# Redesigning a nanobody against a putative pterin-4-alpha-carbinolamine dehydratase

Target, a putative pterin-4-alpha-carbinolamine dehydratase from Sulfolobales: MSGISSKELEELKINGWIVLENGKKIKKEFRFKDFKQSVDFLKDIQPSADALDHHPDVCVYYNRVVVELTTHDVGGLTDLDYKLAIKLDELYKMKTS

Starting nanobody (VHH): QVKLEESGGGSVQAGGSLRLSCAASGHIPSTYTMGWFRQVPGKEREGVARISNKRGIIWYADSVRDRFTISQDNAKNTVYLQMNSLKLEDTAIYYCTLITRNPYNPDIATDVWGQGTQVTVSS

Computed backbone of the complex, before any changes:
């Protein structure tokens, strides 16, 4: 699998990311108290995604933000997915602490 | 309408090196990913290495990481696979591929495949 190491992938699983499509995609649901927090989280993602030039697939369901990451260029997971996933976890921790 | 011209296969002893080339011609999209799959007779094809032309994103299968290097010459729409420290299990038919994805729905992809190049590693 591209770019992402076995150790990095295991770290993401421990942090609650679910591995899909035989290791080609990861997914995580982030929960908030209300819709405003969901929208704020989505807005907070943009600077990190733009800095990496790597952007998530996102669905918002009221107080839940469901994020899927993959590197479409190569049809699988790369270091870009790992870096963005780590940043999303950090943002969520800061927003819900 | 994209054609792939493959070269560089052959026979080598274990521990040796080979370099594969694949040149794309015809009506080539502005954004694409090129690379190789390989197939051992009786087994399913597996991805080996891929590189995207625009962002230069590189992917390697775990089995070839640190031994194989993929590179590109975008002026020529050509990719190269440097295969070092070759092992018996690297023996396979290597297929060059070119993949494009719909910019609005990346689940829609079009694949072009080369005719395949035999690589044989002997002890």
């Amino acid at each position: 699998m591209s770019g992402i190491s076995s150790k990095e992938l295991e770290e993401l699983k421990i942090n609650g990311w679910i591995v899909l499509e035989n290791g080609k995609k990861i997914k995580k649901e982030f929960r908030f108290k209300d819709f405003k927090q969901s929208v704020d989280f989505l807005k907070d993602i943009q600077p990190s995604a733009d800095a990496l030039d790597h952007h998530p697939d996102v669905c918002v369901y009221y107080n839940r933000v469901v994020v899927e990451l993959t590197t479409h260029d190569v049809g699988g997971l790369t270091d870009l997915d790992y870096k963005l996933a780590i940043k999303l976890d950090e943002l969520y921790k800061m927003k819900t602490s | 309408q994209v054609k792939l011209e493959e070269s560089g296969g052959g026979s080598v002893q274990a521990g040796g090196s080979l370099r594969l080339s694949c040149a794309a011609s015809g009506h080539i999209p502005s954004t694409y990913t090129m690379g190789w799959f390989r197939q051992v007779p009786g087994k399913e094809r597996e991805g080996v290495a891929r590189i995207s032309n625009k962002r230069g994103i590189i992917w390697y299968a775990d089995s070839v990481r640190d031994r194989f290097t993929i590179s590109q010459d975008n002026a020529k729409n050509t990719v190269y696979l440097q295969m070092n420290s070759l092992k018996l299990e690297d023996t396979a038919i290597y297929y060059c591929t070119l993949i494009t994805r719909n910019p609005y729905n990346p689940d829609i992809a079009t694949d072009v495949w080369g005719q395949g190049t035999q690589v044989t590693v002997s002890s």

Residues are numbered sequentially along each chain, not by an antibody scheme. All structures and binding outcomes here are computed rather than measured.

The starting site centers on a short helical stretch of the target, His72, Asp73 and Val74, together with Asp53 in a loop. The binder's Thr33 (CDR1) and Arg50, Ile57 and Trp59 (CDR2) surround Val74, while its Ser52 and Arg55 (CDR2) make polar contacts with Asp73. From CDR3, Arg101 and Pro106 reach the target's His72.

All mutations are in the binder. Each variant is built on and compared with the incumbent, the best design so far, which is replaced only by a better one.

## W59N/R101T

The model estimates that W59N/R101T diminishes binding. Trp59 packs against target Val74, and Arg101 hydrogen-bonds to the backbone of target His72. Both replacements are shorter and may fall short of these partners, but the variant cannot be placed reliably on the target.

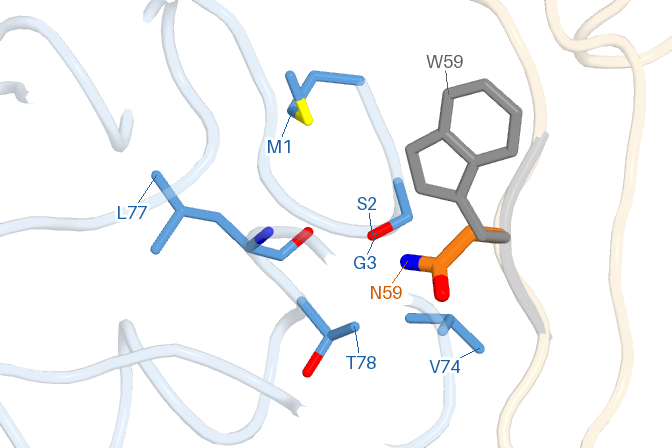
W59N overlaid on the incumbent's pose near Val74 and Leu77, with the old side chain gray, the new one orange and target residues blue. Here and below, any dashes link polar atoms that lie close in one sampled model; the text goes by what most predictions agree on, which may be fewer bonds.

## R50F/W59Y

For R50F/W59Y, the model expects binding to fall. Both original residues lie against target Val74, and Arg50 also hydrogen-bonds to its backbone. Phenylalanine cannot donate that bond, and tyrosine offers a smaller ring than tryptophan. Either could matter, as no dependable pose emerges.

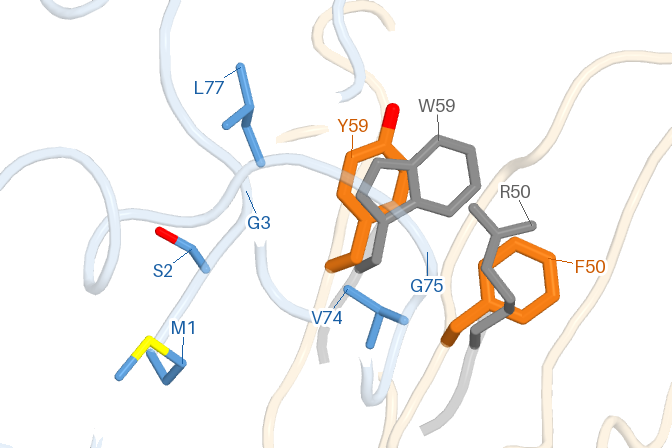
R50F and W59Y beside target Val74, Gly75 and Leu77.

## R55Y/W59P

Grafting R55Y/W59P onto the incumbent loosens its predicted grip. Arg55 forms a salt bridge with target Asp73 and a hydrogen bond to the backbone of target Asp53. Tyrosine removes the charge, while proline removes the ring covering Val74 and may distort the binder's strand. The binding geometry becomes uncertain.

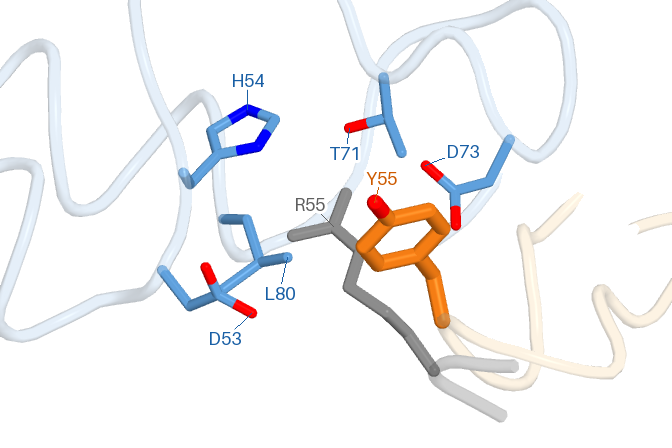
R55Y superimposed on the incumbent's pose near target Asp53, His54 and Asp73.

## R50Y/R55S/I57F/R101Y

The computed outcome for R50Y/R55S/I57F/R101Y is a loss. Three arginines that hydrogen-bond to the target's backbone disappear together, and a rigid ring replaces Ile57 against target Asp73 and Val74. With no trustworthy pose, the four effects cannot be separated.

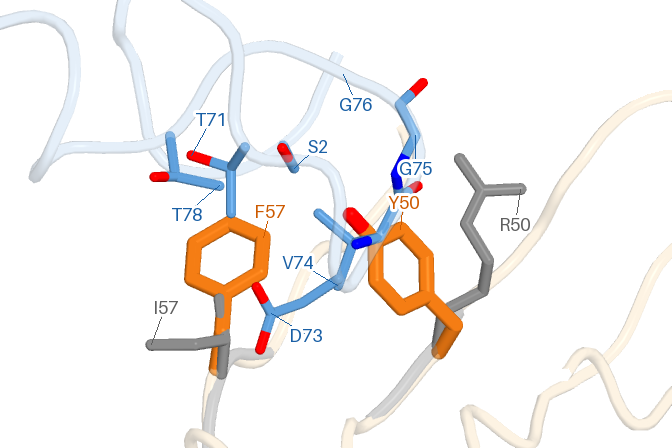
R50Y and I57F laid onto the incumbent's pose around target Asp73 and Val74.

## T33V/P106W

Relative to the incumbent, T33V/P106W gives a poorer predicted binder. Valine has threonine's shape but lacks the hydroxyl that can bond to the backbone of target Asp73. Tryptophan adds considerable bulk where Pro106 rests on target His72. The model finds no convincing arrangement for this pair.

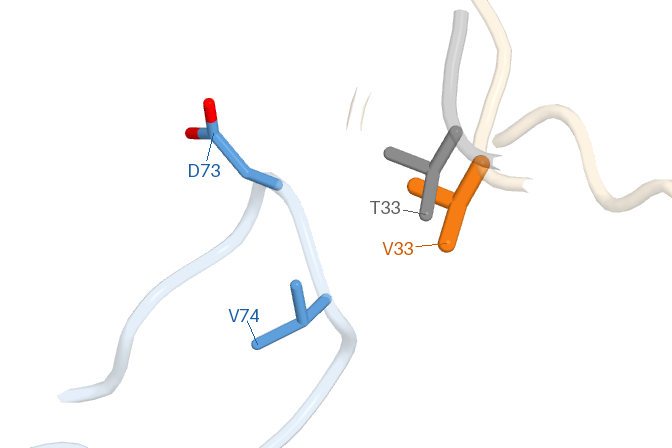
T33V next to target Asp73 and Val74.

## I57A/P106R

When I57A/P106R is modeled, the complex is greatly stabilized, and this variant becomes the incumbent. The pose shifts. Ile57 lay against target Asp73 and Val74, whereas Ala57 sits against target Thr78, and the binder's Ile58 now reaches Ser2 and Gly3 at the target's N-terminus. Arg106 gives up proline's contact with His72 and finds no lasting partner.

The predicted gain comes despite Ser52 losing its hold on target Asp73 and Arg50 approaching the like charge of target Lys24. A smaller residue at 57 may let CDR2 settle more favorably, although releasing Pro106 could also drive the shift.

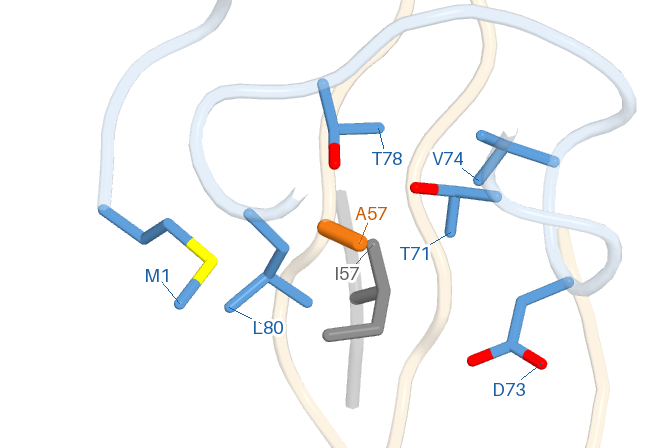
I57A among target Asp73, Val74, Thr78 and Leu80.

## T33V/G56Y

The model estimates that T33V/G56Y weakens binding. Val33 packs against target Asp73, but threonine's hydrogen bond to that residue's backbone and its contact with Val74 are gone. In CDR2, Gly56 only grazes target Met1, and Tyr56 makes no stable contact. The variant appears to give up an interaction for little return.

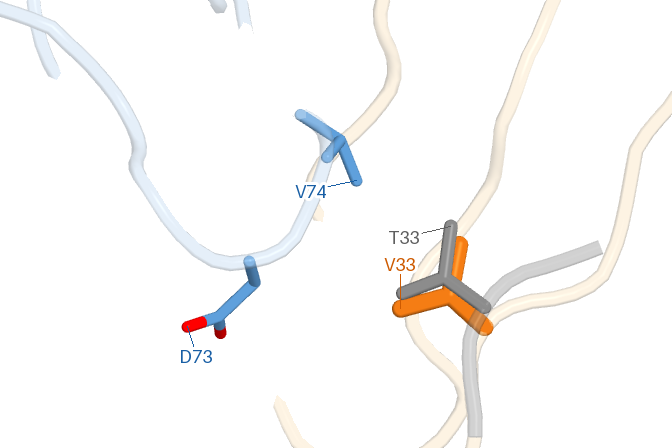
T33V alongside target Asp73 and Val74.

## T33V/I51F/I58A/Y104R

For T33V/I51F/I58A/Y104R, the model expects binding to rise, and all four mutations are carried forward. In CDR2, Ile51 scarcely reached target Val74, but Phe51 packs against target Met1. Ala58 also meets Met1, replacing isoleucine's contacts with Ser2 and Gly3. A ring beside a small side chain plausibly makes a hydrophobic seat for the methionine.

Val33 again trades its hydrogen bond for packing on target Asp73, so that trade is tolerable here. The binder's Ser52 regains its bond to Asp73, while Arg55 exchanges its salt bridge for packing on Asp73 and a hydrogen bond to target His54. CDR3 position 104 has no persistent contact before or after. No single mutation can claim the gain.

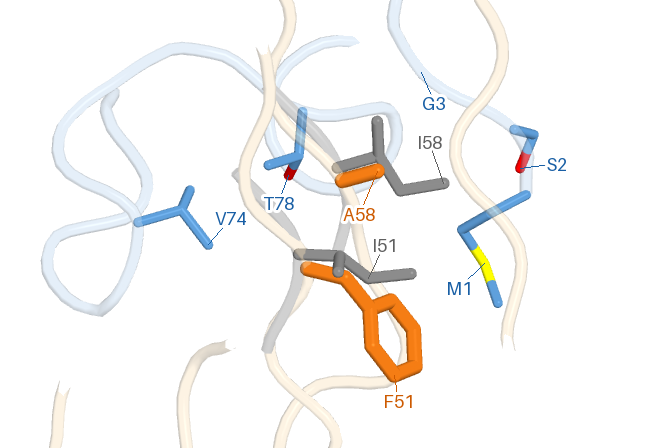
I51F and I58A near target Met1, Ser2 and Gly3.

## G56Y/D111F

Adding G56Y/D111F to the incumbent sharply loosens its predicted grip. Tyr56 now packs against target Met1, which glycine only brushed, and neither residue at CDR3 position 111 holds a target contact. The contacts do not explain the loss; removing Asp111 may disturb the loop's own shape.

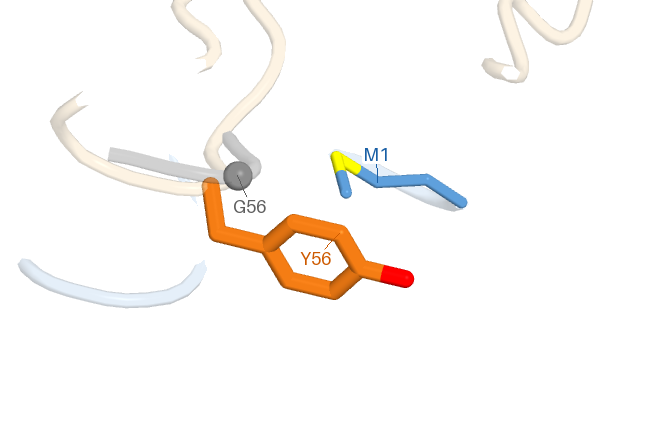
G56Y beside target Met1.

## F51M/G56S/A58G/W59P

The computed outcome for F51M/G56S/A58G/W59P is a large loss, with no reliable pose. Phe51 and Ala58 both contact target Met1, Gly56 lies at its edge, and Trp59 now covers target Val74, Gly76 and Leu77. Removing two rings and a methyl group probably undermines both patches, and adjacent glycine and proline may unsettle the strand.

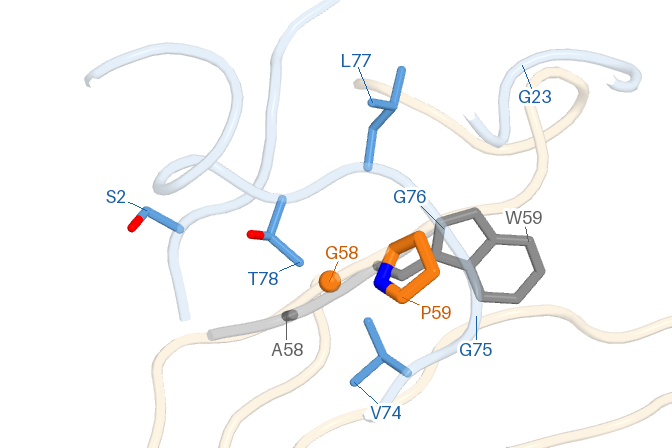
A58G and W59P overlaid on the incumbent's pose near target Ser2, Val74, Gly76 and Leu77.

## F51I/K54R/A57G/R106H

Relative to the incumbent, F51I/K54R/A57G/R106H gives a much poorer predicted binder. Ile51 loses phenylalanine's contact with target Met1, and Gly57 only skims the surface where alanine packed on target Thr78 and Leu80. The binder's Ala58 slips from Met1 to Ser2, and its framework residue Tyr60 loses a hydrogen bond to the Met1 backbone. Position 106 stays without a steady partner.

Meanwhile, Arg54 in CDR2 gains a salt bridge with target Asp53, and Arg55 recovers the one with Asp73. These exposed charge pairs, which must compete with water, apparently cannot repay the lost packing.

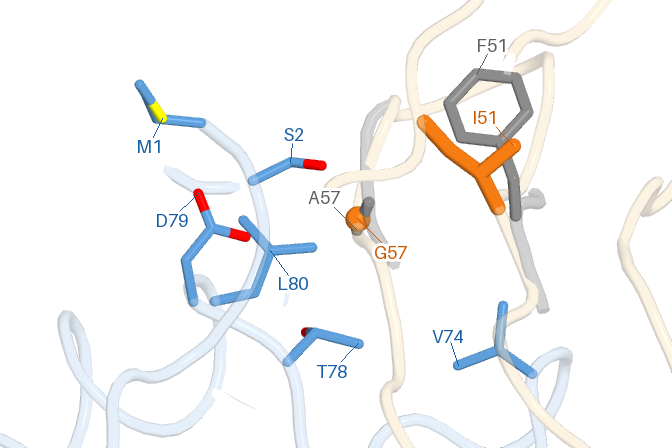
F51I and A57G with target Met1, Val74, Thr78 and Leu80.

## F51A/A57G

When F51A/A57G is modeled, the complex is strongly destabilized and its geometry becomes doubtful. The pair removes the ring against target Met1 and the methyl against target Thr78 and Leu80. This supports the inference that at least one of these hydrophobic contacts is important.

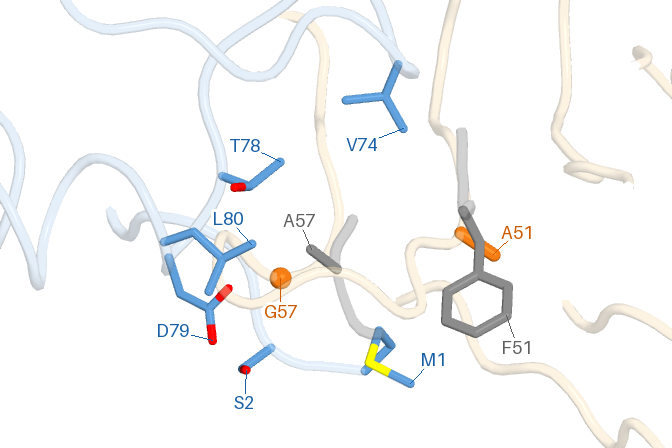
F51A and A57G superimposed on the incumbent's pose near target Met1, Thr78 and Leu80.

## A58I/R106P

The model estimates that A58I/R106P, which restores two starting residues, diminishes binding. Ile58 touches more of the target than alanine does, spanning Met1, Ser2 and Gly3, while Pro106 does not recover its old contact. The binder's Ala57 leaves target Leu80, Tyr60 loses its bond to Met1, and Arg55 returns from packing on Asp73 to a salt bridge. The larger residue at 58 may prop the surfaces apart, though an effect of proline on CDR3 cannot be excluded.

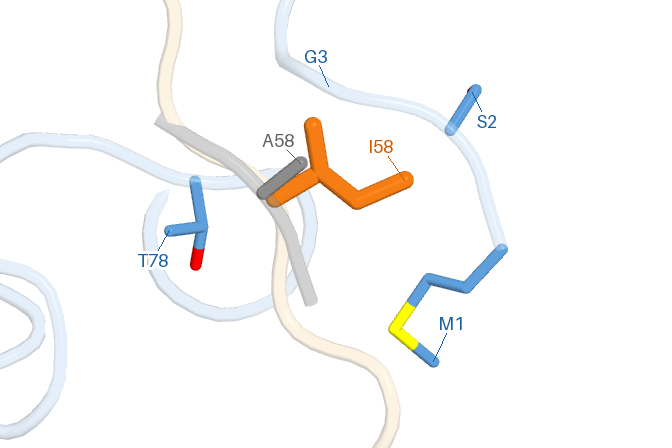
A58I against target Met1, Ser2 and Gly3.

## F51I/A58G/N102Q/I108T

For F51I/A58G/N102Q/I108T, the model expects binding to fall steeply and offers no credible pose. Both Phe51 and Ala58 are trimmed where they hold target Met1. In CDR3, Asn102 has no steady contact and Ile108 only brushes target Val74 and Gly75, so damage to the methionine's seat is the likelier cause.

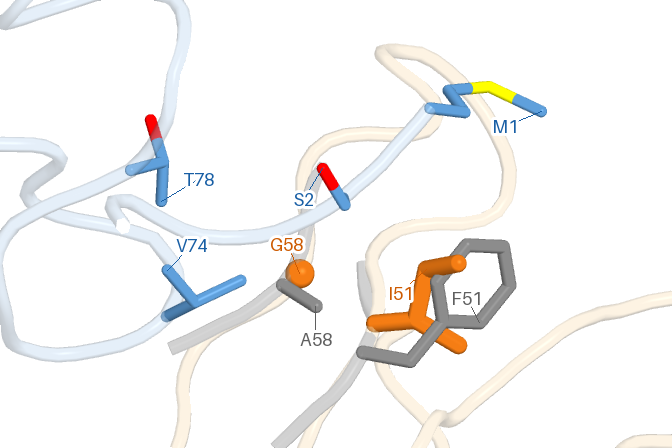
F51I and A58G near target Met1 and Ser2.

## G56Y/P103R

Grafting G56Y/P103R onto the incumbent improves its predicted grip, and both mutations are kept. Tyr56 turns glycine's slight contact with target Met1 into packing, joining Phe51 and Ala58. Aromatic rings generally suit methionine's polarizable side chain. CDR3 position 103 has no stable contact as either proline or arginine.

The same tyrosine contact forms in G56Y/D111F, which fares far worse against the same incumbent. The difference therefore lies in the CDR3 mutations: D111F may be harmful, P103R helpful, or both. Tyrosine's own contribution remains unresolved.

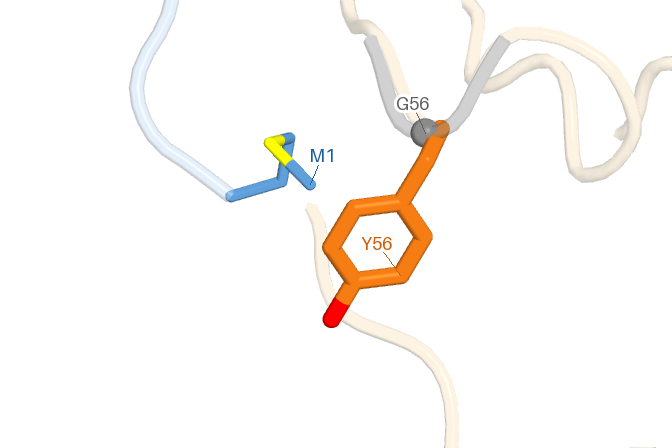
G56Y next to target Met1.

## R50I/A58F

The computed outcome for R50I/A58F is a heavy loss, without a dependable pose. Isoleucine cannot reproduce Arg50's hydrogen bond to the backbone of target Val74. Phenylalanine at 58 may crowd target Met1, which already has two binder rings against it.

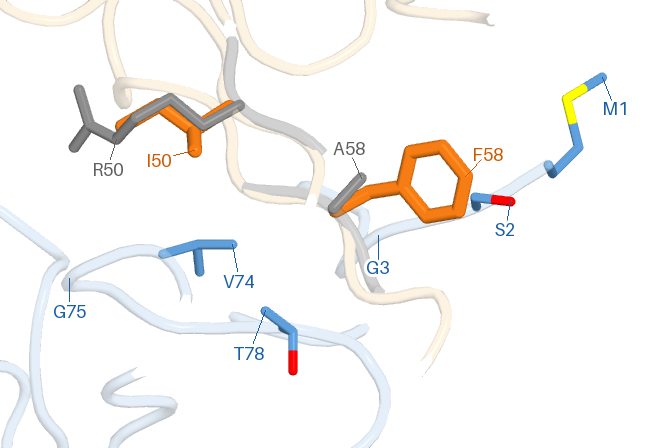
R50I and A58F near target Met1 and Val74.

## R55H/Y56W/A57F/N102D

Relative to the incumbent, R55H/Y56W/A57F/N102D gives a far poorer predicted binder that the model cannot place with assurance. Histidine probably lacks the reach of Arg55, which bonds to target Asp53 and His54 and packs on Asp73 and Leu80. Trp56 and Phe57 add bulk at target Met1 and at Thr78 and Leu80, respectively. Asp102 puts a negative charge where asparagine grazed target Asp73. Any of these could contribute.

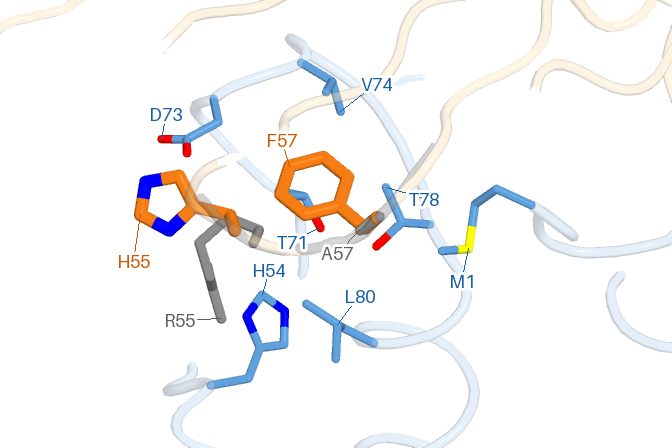
R55H and A57F laid onto the incumbent's pose near target His54, Asp73, Thr78 and Leu80.

## The resulting design

The best design is the G56Y/P103R variant, which carries T33V/I51F/G56Y/I57A/I58A/P103R/Y104R/P106R relative to the start. It is predicted to bind far better than the starting nanobody, and the model is confident of its interface.

Final sequence: QVKLEESGGGSVQAGGSLRLSCAASGHIPSTYVMGWFRQVPGKEREGVARFSNKRYAAWYADSVRDRFTISQDNAKNTVYLQMNSLKLEDTAIYYCTLITRNRRNRDIATDVWGQGTQVTVSS

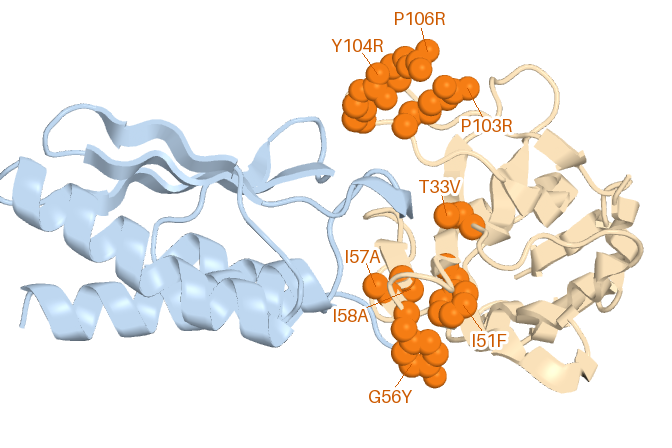
The whole final complex, with the target pale blue, the binder pale orange and side chains that differ from the start as orange spheres.

## What this target wants from a binder

The predictions favor a binder whose CDR2 spans two patches. At the target's Asp73–Leu80 stretch, they favor a long hydrogen-bond donor, Arg50, for the Val74 backbone and a broad ring, Trp59, over Val74, Gly76 and Leu77. Ser52 supplies a small donor for Asp73, Arg55 reaches Asp53 and His54, and Ala57 fits against Thr78 and Leu80. Val33 and Ile108 add hydrophobic packing from the other loops.

At the target's N-terminus, they favor aromatic residues at 51 and 56 and alanine at 58 around Met1. The binder's framework extends this patch: Tyr60 and the Ile70 backbone hydrogen-bond to Met1, Arg65 to the Ile4 backbone, and Asp66 to Ser6.

The predictions disfavor replacing Arg50, Arg55 or Trp59, shrinking Phe51, and putting either glycine or a bulky residue at 57 or 58, although each of these changes is seen only in combination with others. Salt bridges appear to be a poor exchange for close packing. CDR3 positions away from the interface also deserve care, since changes there can alter predicted binding without making any steady contact with the target.